Reading an antibody interface with EngB, mutation by mutation

The target was the probable GTP-binding protein EngB from bacteria: MNLREVKLVTTAYLPDQLILTGALQVAFAGRSNVGKSSLLNRLFNRKGLAKVSNSPGKTQSVNYFLVNDQIYFVDLPGYGYAKTSAQERRRWQKLLEHYFENSKALAGLAHLIDIRHEPSEHDVLLHEWTAPLVKYHLYVLTKSDKVSRTRQVQAAAALAKQFQIDRESIVSFSAETGDNKHLILQWVSSLMEAKS

The starting binder was an antibody Fv: VH: QVQLVQSGAEVKKPGASVKVSCKASGYSFDFGSIHWVRQAPGQGLEWMGNINIQFGDTNYAEKFKNRVTMTRDTSISTAYMELSRLRSDDTAVYYCARELFTMGMDYWGQGTLVTVSS VL: DIVMTQSPLSLPVTPGEPASISCRSSQNLLGKYGTIRLEWYLQKPGQSPQLLIYKVSSRASGVPDRFSGSGSGTDFTLKISRVEAEDVGVYYCFQRHQDSRTFGQGTKVEIK

Co-folded model of the target and the binder:
Amino acid sequence: MNLREVKLVTTAYLPDQLILTGALQVAFAGRSNVGKSSLLNRLFNRKGLAKVSNSPGKTQSVNYFLVNDQIYFVDLPGYGYAKTSAQERRRWQKLLEHYFENSKALAGLAHLIDIRHEPSEHDVLLHEWTAPLVKYHLYVLTKSDKVSRTRQVQAAAALAKQFQIDRESIVSFSAETGDNKHLILQWVSSLMEAKS
Amino acid sequence: QVQLVQSGAEVKKPGASVKVSCKASGYSFDFGSIHWVRQAPGQGLEWMGNINIQFGDTNYAEKFKNRVTMTRDTSISTAYMELSRLRSDDTAVYYCARELFTMGMDYWGQGTLVTVSS
Amino acid sequence: DIVMTQSPLSLPVTPGEPASISCRSSQNLLGKYGTIRLEWYLQKPGQSPQLLIYKVSSRASGVPDRFSGSGSGTDFTLKISRVEAEDVGVYYCFQRHQDSRTFGQGTKVEIK
Repeated sequence: MNLREVKLVTTAYLPDQLILTGALQVAFAGRSNVGKSSLLNRLFNRKGLAKVSNSPGKTQSVNYFLVNDQIYFVDLPGYGYAKTSAQERRRWQKLLEHYFENSKALAGLAHLIDIRHEPSEHDVLLHEWTAPLVKYHLYVLTKSDKVSRTRQVQAAAALAKQFQIDRESIVSFSAETGDNKHLILQWVSSLMEAKS
Repeated sequence: QVQLVQSGAEVKKPGASVKVSCKASGYSFDFGSIHWVRQAPGQGLEWMGNINIQFGDTNYAEKFKNRVTMTRDTSISTAYMELSRLRSDDTAVYYCARELFTMGMDYWGQGTLVTVSS
Repeated sequence: DIVMTQSPLSLPVTPGEPASISCRSSQNLLGKYGTIRLEWYLQKPGQSPQLLIYKVSSRASGVPDRFSGSGSGTDFTLKISRVEAEDVGVYYCFQRHQDSRTFGQGTKVEIK
């Protein structure tokens, strides 16, 4: 898949603002600071198009990037940020619950996990929740440039065992080097082919 | 166009080893898995194992675990299956098959006939 | 070790009519997280196998919509809504549950 055009077309803060039908969607999820925005910007070959939010109290949203006028790359809000208010955390929960339970256009979920850490409690809960709801998953071990090749193999094996997934669903990735970004784009192409 | 091209037919004696190659083209040979599946004459398909191309780890069927070795060389886009201590009942066509993203074995090689006879 | 049992082993068909192939596993294939990995393959005479269905019901690229897969637990079915002459060959189910990977024994489909 070659990304010729990428536009941020919609930002959703509430369930009624979500795009749930129409063009195919691929969603990207992970903990805050997992490197999701860096991954998206690397895929888009653009600086700063997908934005990182590290500030306490900043409102979290679902961002829809229309790629080649054909498919949405959906940037889901990061989870596990400790300084978030109980009210904002409840808003996030309702927003994501509505999205995953009701999106007819969602084809696949890229679940980002920092390769340096075991999956968090929130990563486990997301996997438990989305495994039966979303047909296609890719598990992206981010920041792969920070560990040895041997450690990458070990992390993939451990994740596969814990999440009961096959190695073919796991890719390592580095936004720093751009390593394996083509695999993520190839996965998206495979989803588009499966739905056509 | 994705293709898997296997090495040619081989005739071996009992007790020998055979190494079958599977050269991939038409996609980046840096991800997914190569599966090895055999078929004895007039029989069904039998899964032998696979190798993950990105990570290099293998999963072998218990029947073959002590006699099979699967490897890959990404620099020449090639996977290998070596079966040792051959017996006459190892006579079969050996297939390689690609899998990406847990979407099944979507492209298969042409098969390699291995005949084991004294 | 998971045994996959296909029925029937031989299936004579008339072109234009439906066909159905059953595959039963010796144990439940439902994973801890609510997913099942079951595939169907066709080997036409003199050819390498080809993928038809993965994840119980997903058609592989280029597979006609007359092929459909269904099932849960231990019982799985491949259906051909209107058999064509090019559909002859041996059909195999294939399971991947935990570390286990096994084919069924095959179902030979041929024209009456």

Binder residues are marked HC for heavy chain or LC for light chain, and unmarked residues belong to the target. Numbering is sequential along each chain. All structures and outcomes here were predicted by computer rather than measured, and real binding may differ.

The site centred on the target stretch from Q162 to S172, which includes the charged run D166, R167 and E168. Around it lay a surface formed by Y136, L138, L183 and W187, a helical patch at Q152, V153 and A156, and another at H127, E128 and A131. Each trial was made from, and compared with, the best design so far, initially the starting Fv.

Trial 1 made HC I53L + HC D57S + LC S61D + LC R101L. HC D57 had formed a salt bridge with R167, and LC R101 with D166. LC S61 had grazed E193, and HC I53 had no stable contact. The predicted effect on binding was strongly unfavorable. HC S57 still hydrogen-bonded to R167, but LC L101 lost touch with the target and LC D61 put a negative charge near E193. Poorer charge pairing was the likely cause, although no single mutation could be blamed.

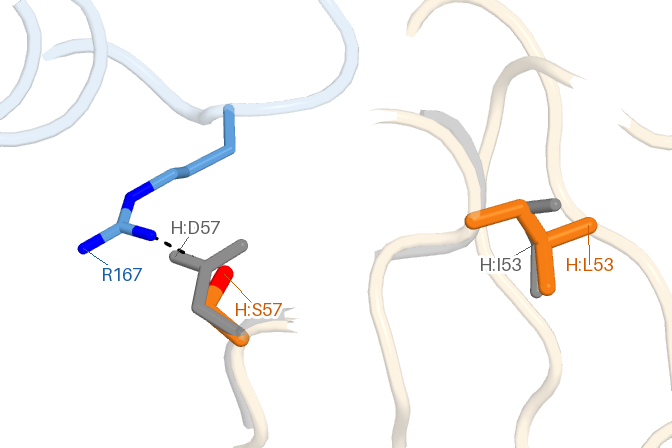
HC D57S and HC I53L are shown with target R167, with old side chains in gray, new ones in orange and the target in blue. Only one of the repeated predictions is pictured each time, with dashes for its possible hydrogen bonds; the discussion ignores those that don't recur across predictions.

Trial 2 made LC S58D in CDR-L2, where the serine had hydrogen-bonded to K135. This left predicted binding about as it was. The aspartate formed a salt bridge with K135 and a hydrogen bond to Y136, while LC K55 lost its bond to the K135 backbone. Gains and losses may have cancelled, and the serine stayed.

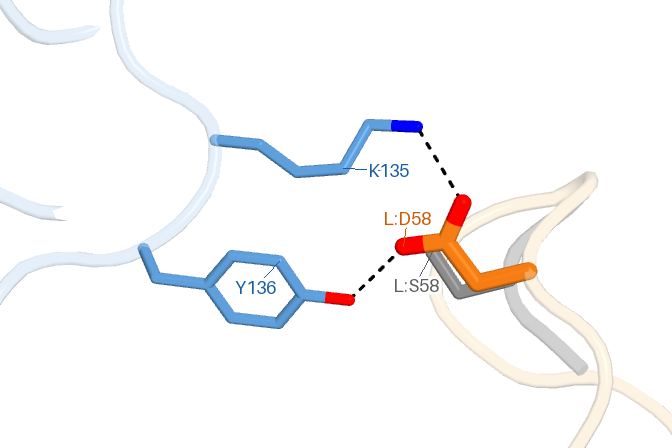
LC S58D is shown beside target K135 and Y136.

Trial 3 combined HC N52D + HC Q54L + LC K32R + LC R101Y. HC N52 had brushed R167 and E168, and HC Q54 had hydrogen-bonded to I170 and S172 while resting on V171. LC K32 had contacted Q164, and LC R101 had paired with D166. The variant was predicted to bind far more loosely. It could not be placed reliably on the target, so its contacts were unknown. Leucine cannot make glutamine's side-chain hydrogen bonds and tyrosine lacks arginine's charge, and either loss might have mattered.

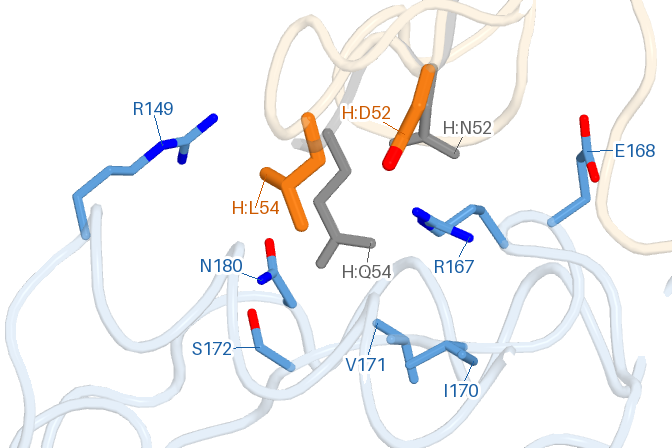
HC Q54L and HC N52D are overlaid on the earlier pose, near target R167, E168, I170 and S172.

Trial 4 made HC Y27R in CDR-H1, replacing a tyrosine that had only skimmed Q186. Modelled engagement of the target waned. The arginine found no lasting partner, and hydrogen bonds elsewhere to S169, Q164 and Q162 disappeared. The local contacts did not explain this, though the tyrosine may have supported the shape of its loop.

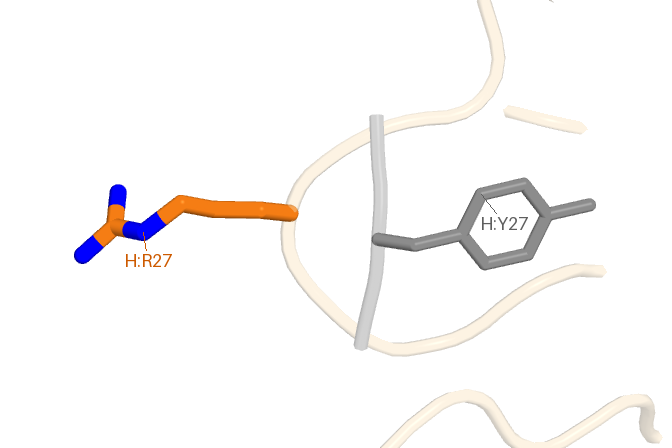
HC Y27R is shown with the old binder overlaid on the new pose and no target residue near enough to draw.

Trial 5 made LC Y33L in CDR-L1. The tyrosine had lain against H127, E128, F163 and Q164 and hydrogen-bonded to the Q162 backbone. The mutation was expected to impair binding. Leucine touched H127, E128 and A131 but no longer reached Q162, F163 or Q164, suggesting that hydrophobicity could not replace the tyrosine's length and hydroxyl group.

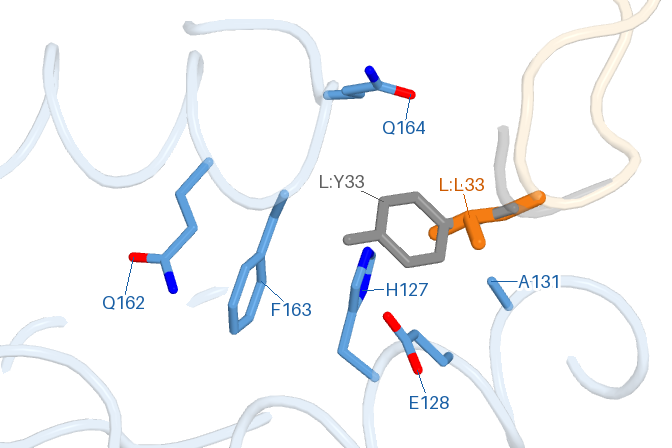
LC Y33L is shown among target H127, E128, A131 and Q162 to Q164.

Trial 6 made HC D30W in CDR-H1, where the aspartate had hydrogen-bonded to H182. The computed grip was about as tight as that of the best design so far. Tryptophan settled against T177 and L183, but neighbouring HC F31 lost contact with I170 and V171. This looked like an even trade, and it was not kept.

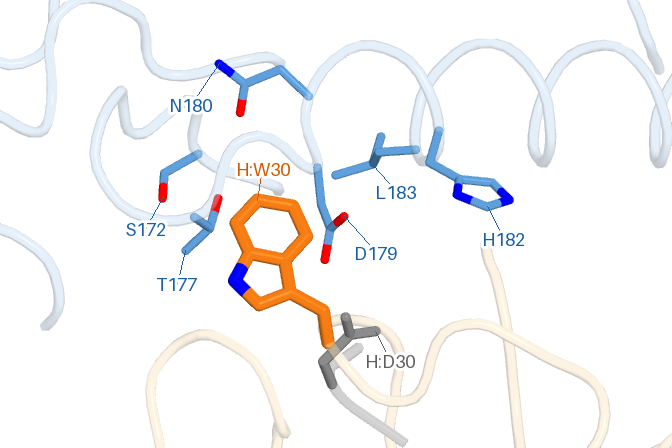
HC D30W is shown near target T177, H182 and L183.

Trial 7 made HC S33K, changing a CDR-H1 serine that had sat against E168 and hydrogen-bonded to it. The predicted effect was very unfavorable, and no trustworthy bound arrangement emerged. Lysine complements glutamate in charge, but there was probably too little room for so long a side chain.

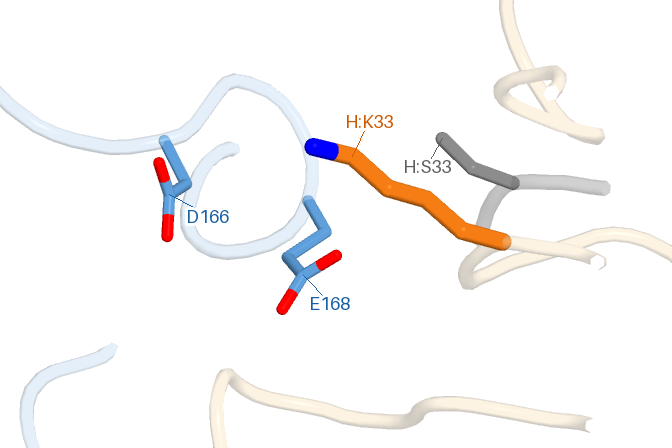
HC S33K is shown with target D166 and E168.

Trial 8 made HC F31Y + HC N52D + HC E99S + LC H97F. HC F31 had rested on I170, V171 and L183, and HC N52 had brushed R167 and E168. HC E99, in CDR-H3, had pressed against the likewise negative E168, while LC H97 had no stable contact. Together the mutations strengthened predicted binding, and this became the best design so far. HC S99 hydrogen-bonded to E168, as did the backbone of HC T102. HC D52 leaned on R167, HC Y31 kept only L183, and LC F97 stayed out of steady contact. Replacing repulsion with a hydrogen bond at E168 was a plausible reason, but no mutation was tested alone.

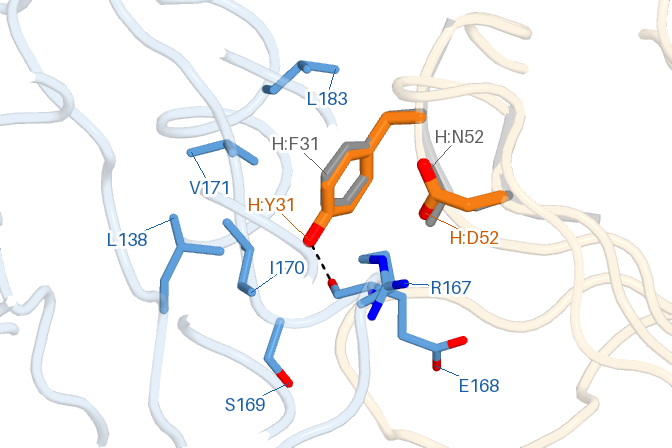
HC F31Y and HC N52D are shown with target R167, E168, I170, V171 and L183.

Trial 9 made LC Y33R on this new background, where the tyrosine still spanned H127, E128 and Q162 to Q164. The variant was predicted to bind much more loosely. Arginine only grazed A131, P132 and F163, and neighbouring LC K32 lost its backbone bond to Q164. As with leucine, the replacement apparently could not fill the space that suited the flat ring.

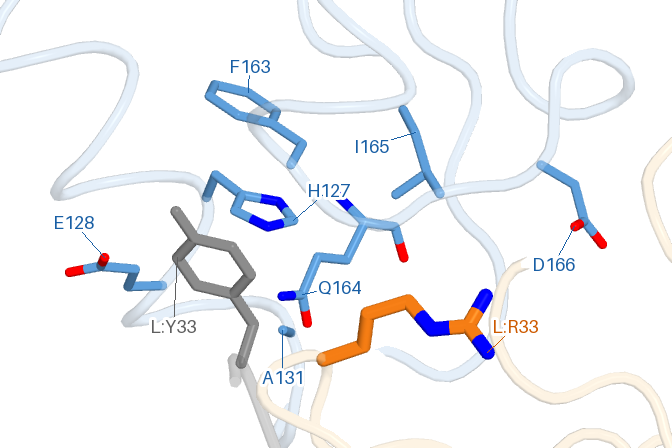
LC Y33R is shown among target H127, E128, A131, F163 and Q164.

Trial 10 made HC F101S in CDR-H3. The phenylalanine had nestled against L138, Q186, W187 and S190. Modelled engagement fell sharply. Serine hydrogen-bonded to the H137 backbone but gave up that packing, and HC T102 lost its bonds to E168 and S169. The ring had probably both filled this surface and steadied the loop.

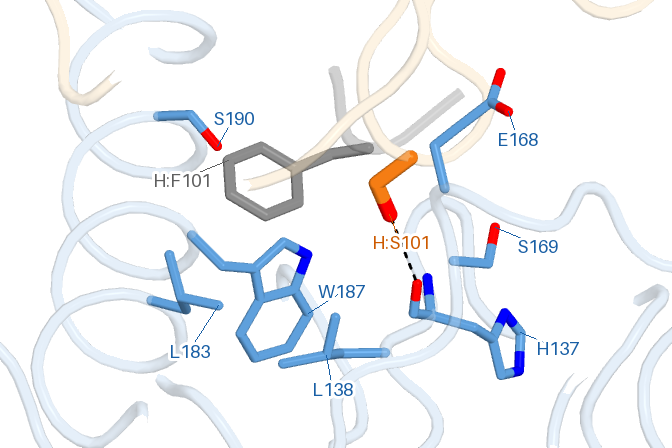
HC F101S is shown with target H137, L138, W187 and S190.

Trial 11 made HC T102I + LC Y33N + LC R37P + LC R96M. HC T102 had hydrogen-bonded to S169 and, through its backbone, to E168. LC Y33 had covered the patch around H127 and F163, LC R37 had paired with D166, and LC R96 with D166 and E168. The set was expected to impair binding severely. HC I102 kept the backbone bond and touched D166, but the new LC residues made faint contact at most. Losing aromatic packing and salt bridges together was the likely cause, with each mutation's share unknown.

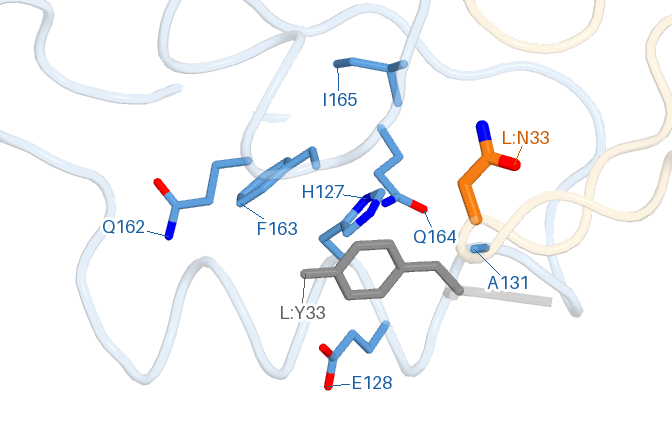
LC Y33N is shown near target H127, A131 and Q162 to I165.

Trial 12 made HC T102E alone, replacing the same CDR-H3 threonine that bonded to E168 and S169. The variant was computed to grip the target more tightly and became the best design so far. Glutamate preserved those bonds, lay against D166 and S169, and added a hydrogen bond to the D166 backbone, although LC R37 lost its salt bridge to D166. An acid beside acidic residues can look unpromising, but its reach to the backbone seemingly outweighed any repulsion.

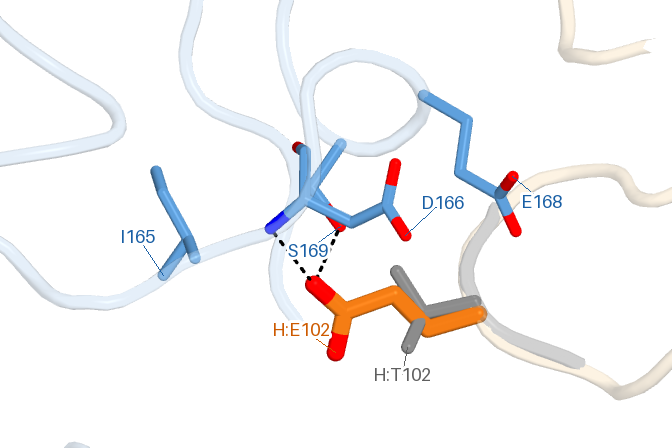
HC T102E is shown with target I165, D166, E168 and S169.

Trial 13 made HC F101H, exchanging the ring that lay on L138, Q186, W187 and S190. The predicted effect was roughly neutral, and phenylalanine stayed. Histidine remained against W187 and hydrogen-bonded to S190. Set beside the serine result, this suggested that a ring mattered here and that it could be somewhat polar.

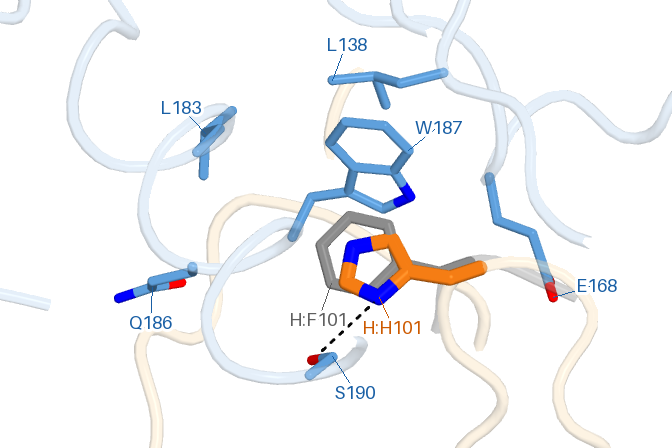
HC F101H is shown with target L138, Q186, W187 and S190.

Trial 14 made HC D52N + HC S99E + HC E102P + LC R96Q. HC D52 had touched R167, HC S99 had bonded to E168, and HC E102 to D166, E168 and S169. LC R96 had formed salt bridges with D166 and E168. The combination greatly weakened predicted binding, and the binder's placement was too uncertain to read contacts from. Returning an acid to the vicinity of E168, removing a positive charge and constraining CDR-H3 with proline could each have contributed.

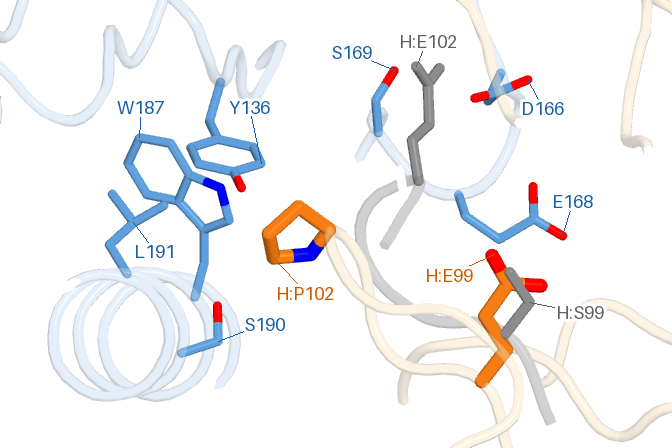
HC E102P and HC S99E are shown with target D166, E168, S169 and W187.

Trial 15 made HC F55Y in CDR-H2, where the ring had covered Q152, V153, A156 and I170. The variant was predicted to bind much like the best design so far and was not kept. Tyrosine retained that packing and added hydrogen bonding to S172. The new bonding may merely have repaid the cost of taking a hydroxyl group out of water.

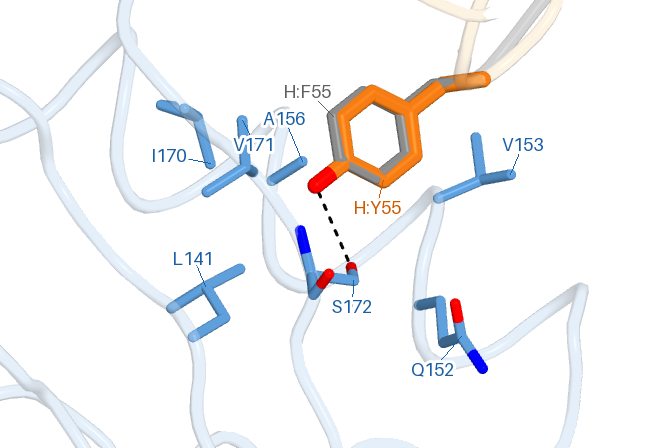
HC F55Y is shown with target Q152, V153, A156, I170 and S172.

Trial 16 made LC S61V in CDR-L2, at a serine with no stable target contact. Modelled engagement persisted essentially unchanged, and the serine stayed. Valine touched E193, but a small hydrophobic contact with a charged residue at the rim probably offered little.

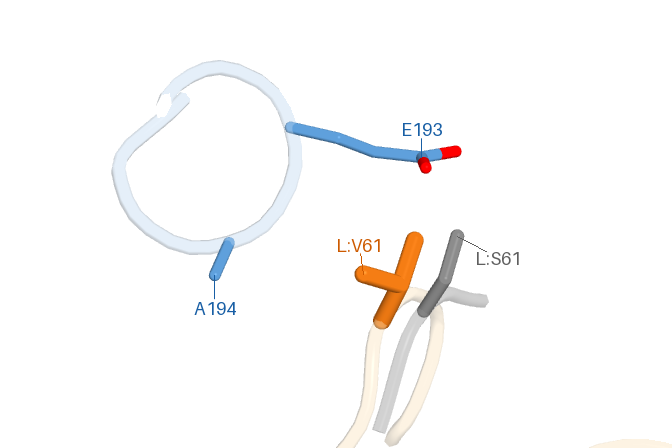
LC S61V is shown beside target E193 and A194.

Trial 17 made HC Y31L in CDR-H1, where the tyrosine had rested on L183. This was expected to make little difference to binding, and the tyrosine stayed. Leucine also rested on L183, suggesting that this contact did not require a ring.

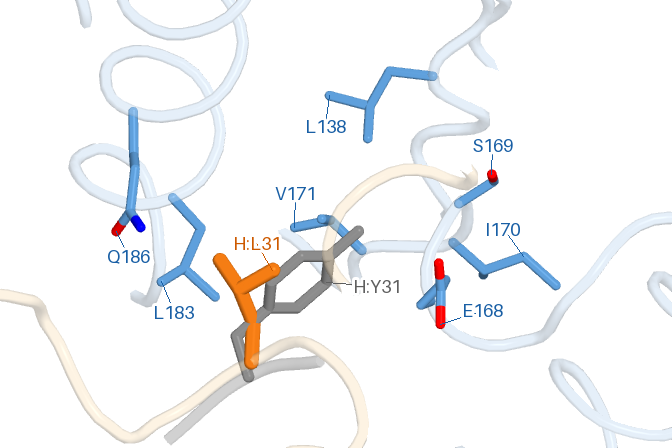
HC Y31L is shown with target I170, V171, L183 and Q186.

The best design overall came from trial 12 and carried HC F31Y + HC N52D + HC E99S + HC T102E + LC H97F. It was predicted to bind far better than the starting Fv, with a confidently modelled interface.

Its sequence was: VH: QVQLVQSGAEVKKPGASVKVSCKASGYSFDYGSIHWVRQAPGQGLEWMGNIDIQFGDTNYAEKFKNRVTMTRDTSISTAYMELSRLRSDDTAVYYCARSLFEMGMDYWGQGTLVTVSS VL: DIVMTQSPLSLPVTPGEPASISCRSSQNLLGKYGTIRLEWYLQKPGQSPQLLIYKVSSRASGVPDRFSGSGSGTDFTLKISRVEAEDVGVYYCFQRFQDSRTFGQGTKVEIK

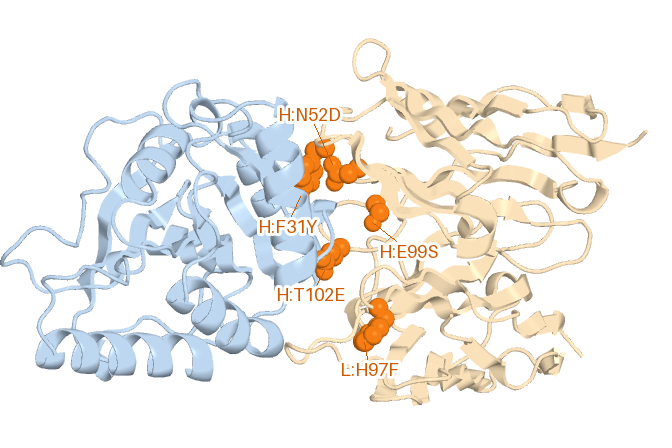
The whole final complex is shown with the target in pale blue, the binder in pale orange and the side chains that differ from the start as orange spheres.

Taken together, the predictions favored a binder that met target D166 to S169 with well-placed polar groups. That meant small hydrogen-bonding residues at HC 33 and HC 99, glutamate at HC 102, arginines at LC 96 and LC 101 facing the target's acids, and aspartate at HC 57 facing R167. Of these, only HC 33 and HC 102 were mutated alone, so the other preferences were less certain.

Around that centre, the predictions favored tyrosine at LC 33 and a ring at HC 101 against W187, either phenylalanine or histidine. HC Q54 supplied hydrogen bonds to I170 and S172, HC 55 accepted phenylalanine or tyrosine, and HC 31 accepted tyrosine or leucine. New contacts at HC 30, LC 58 and LC 61 brought no clear gain. The changes to avoid, on these predictions, were removing the rings at LC 33 or HC 101, putting lysine at HC 33 or arginine at HC 27, and making combinations that stripped the charged run of its salt-bridge partners.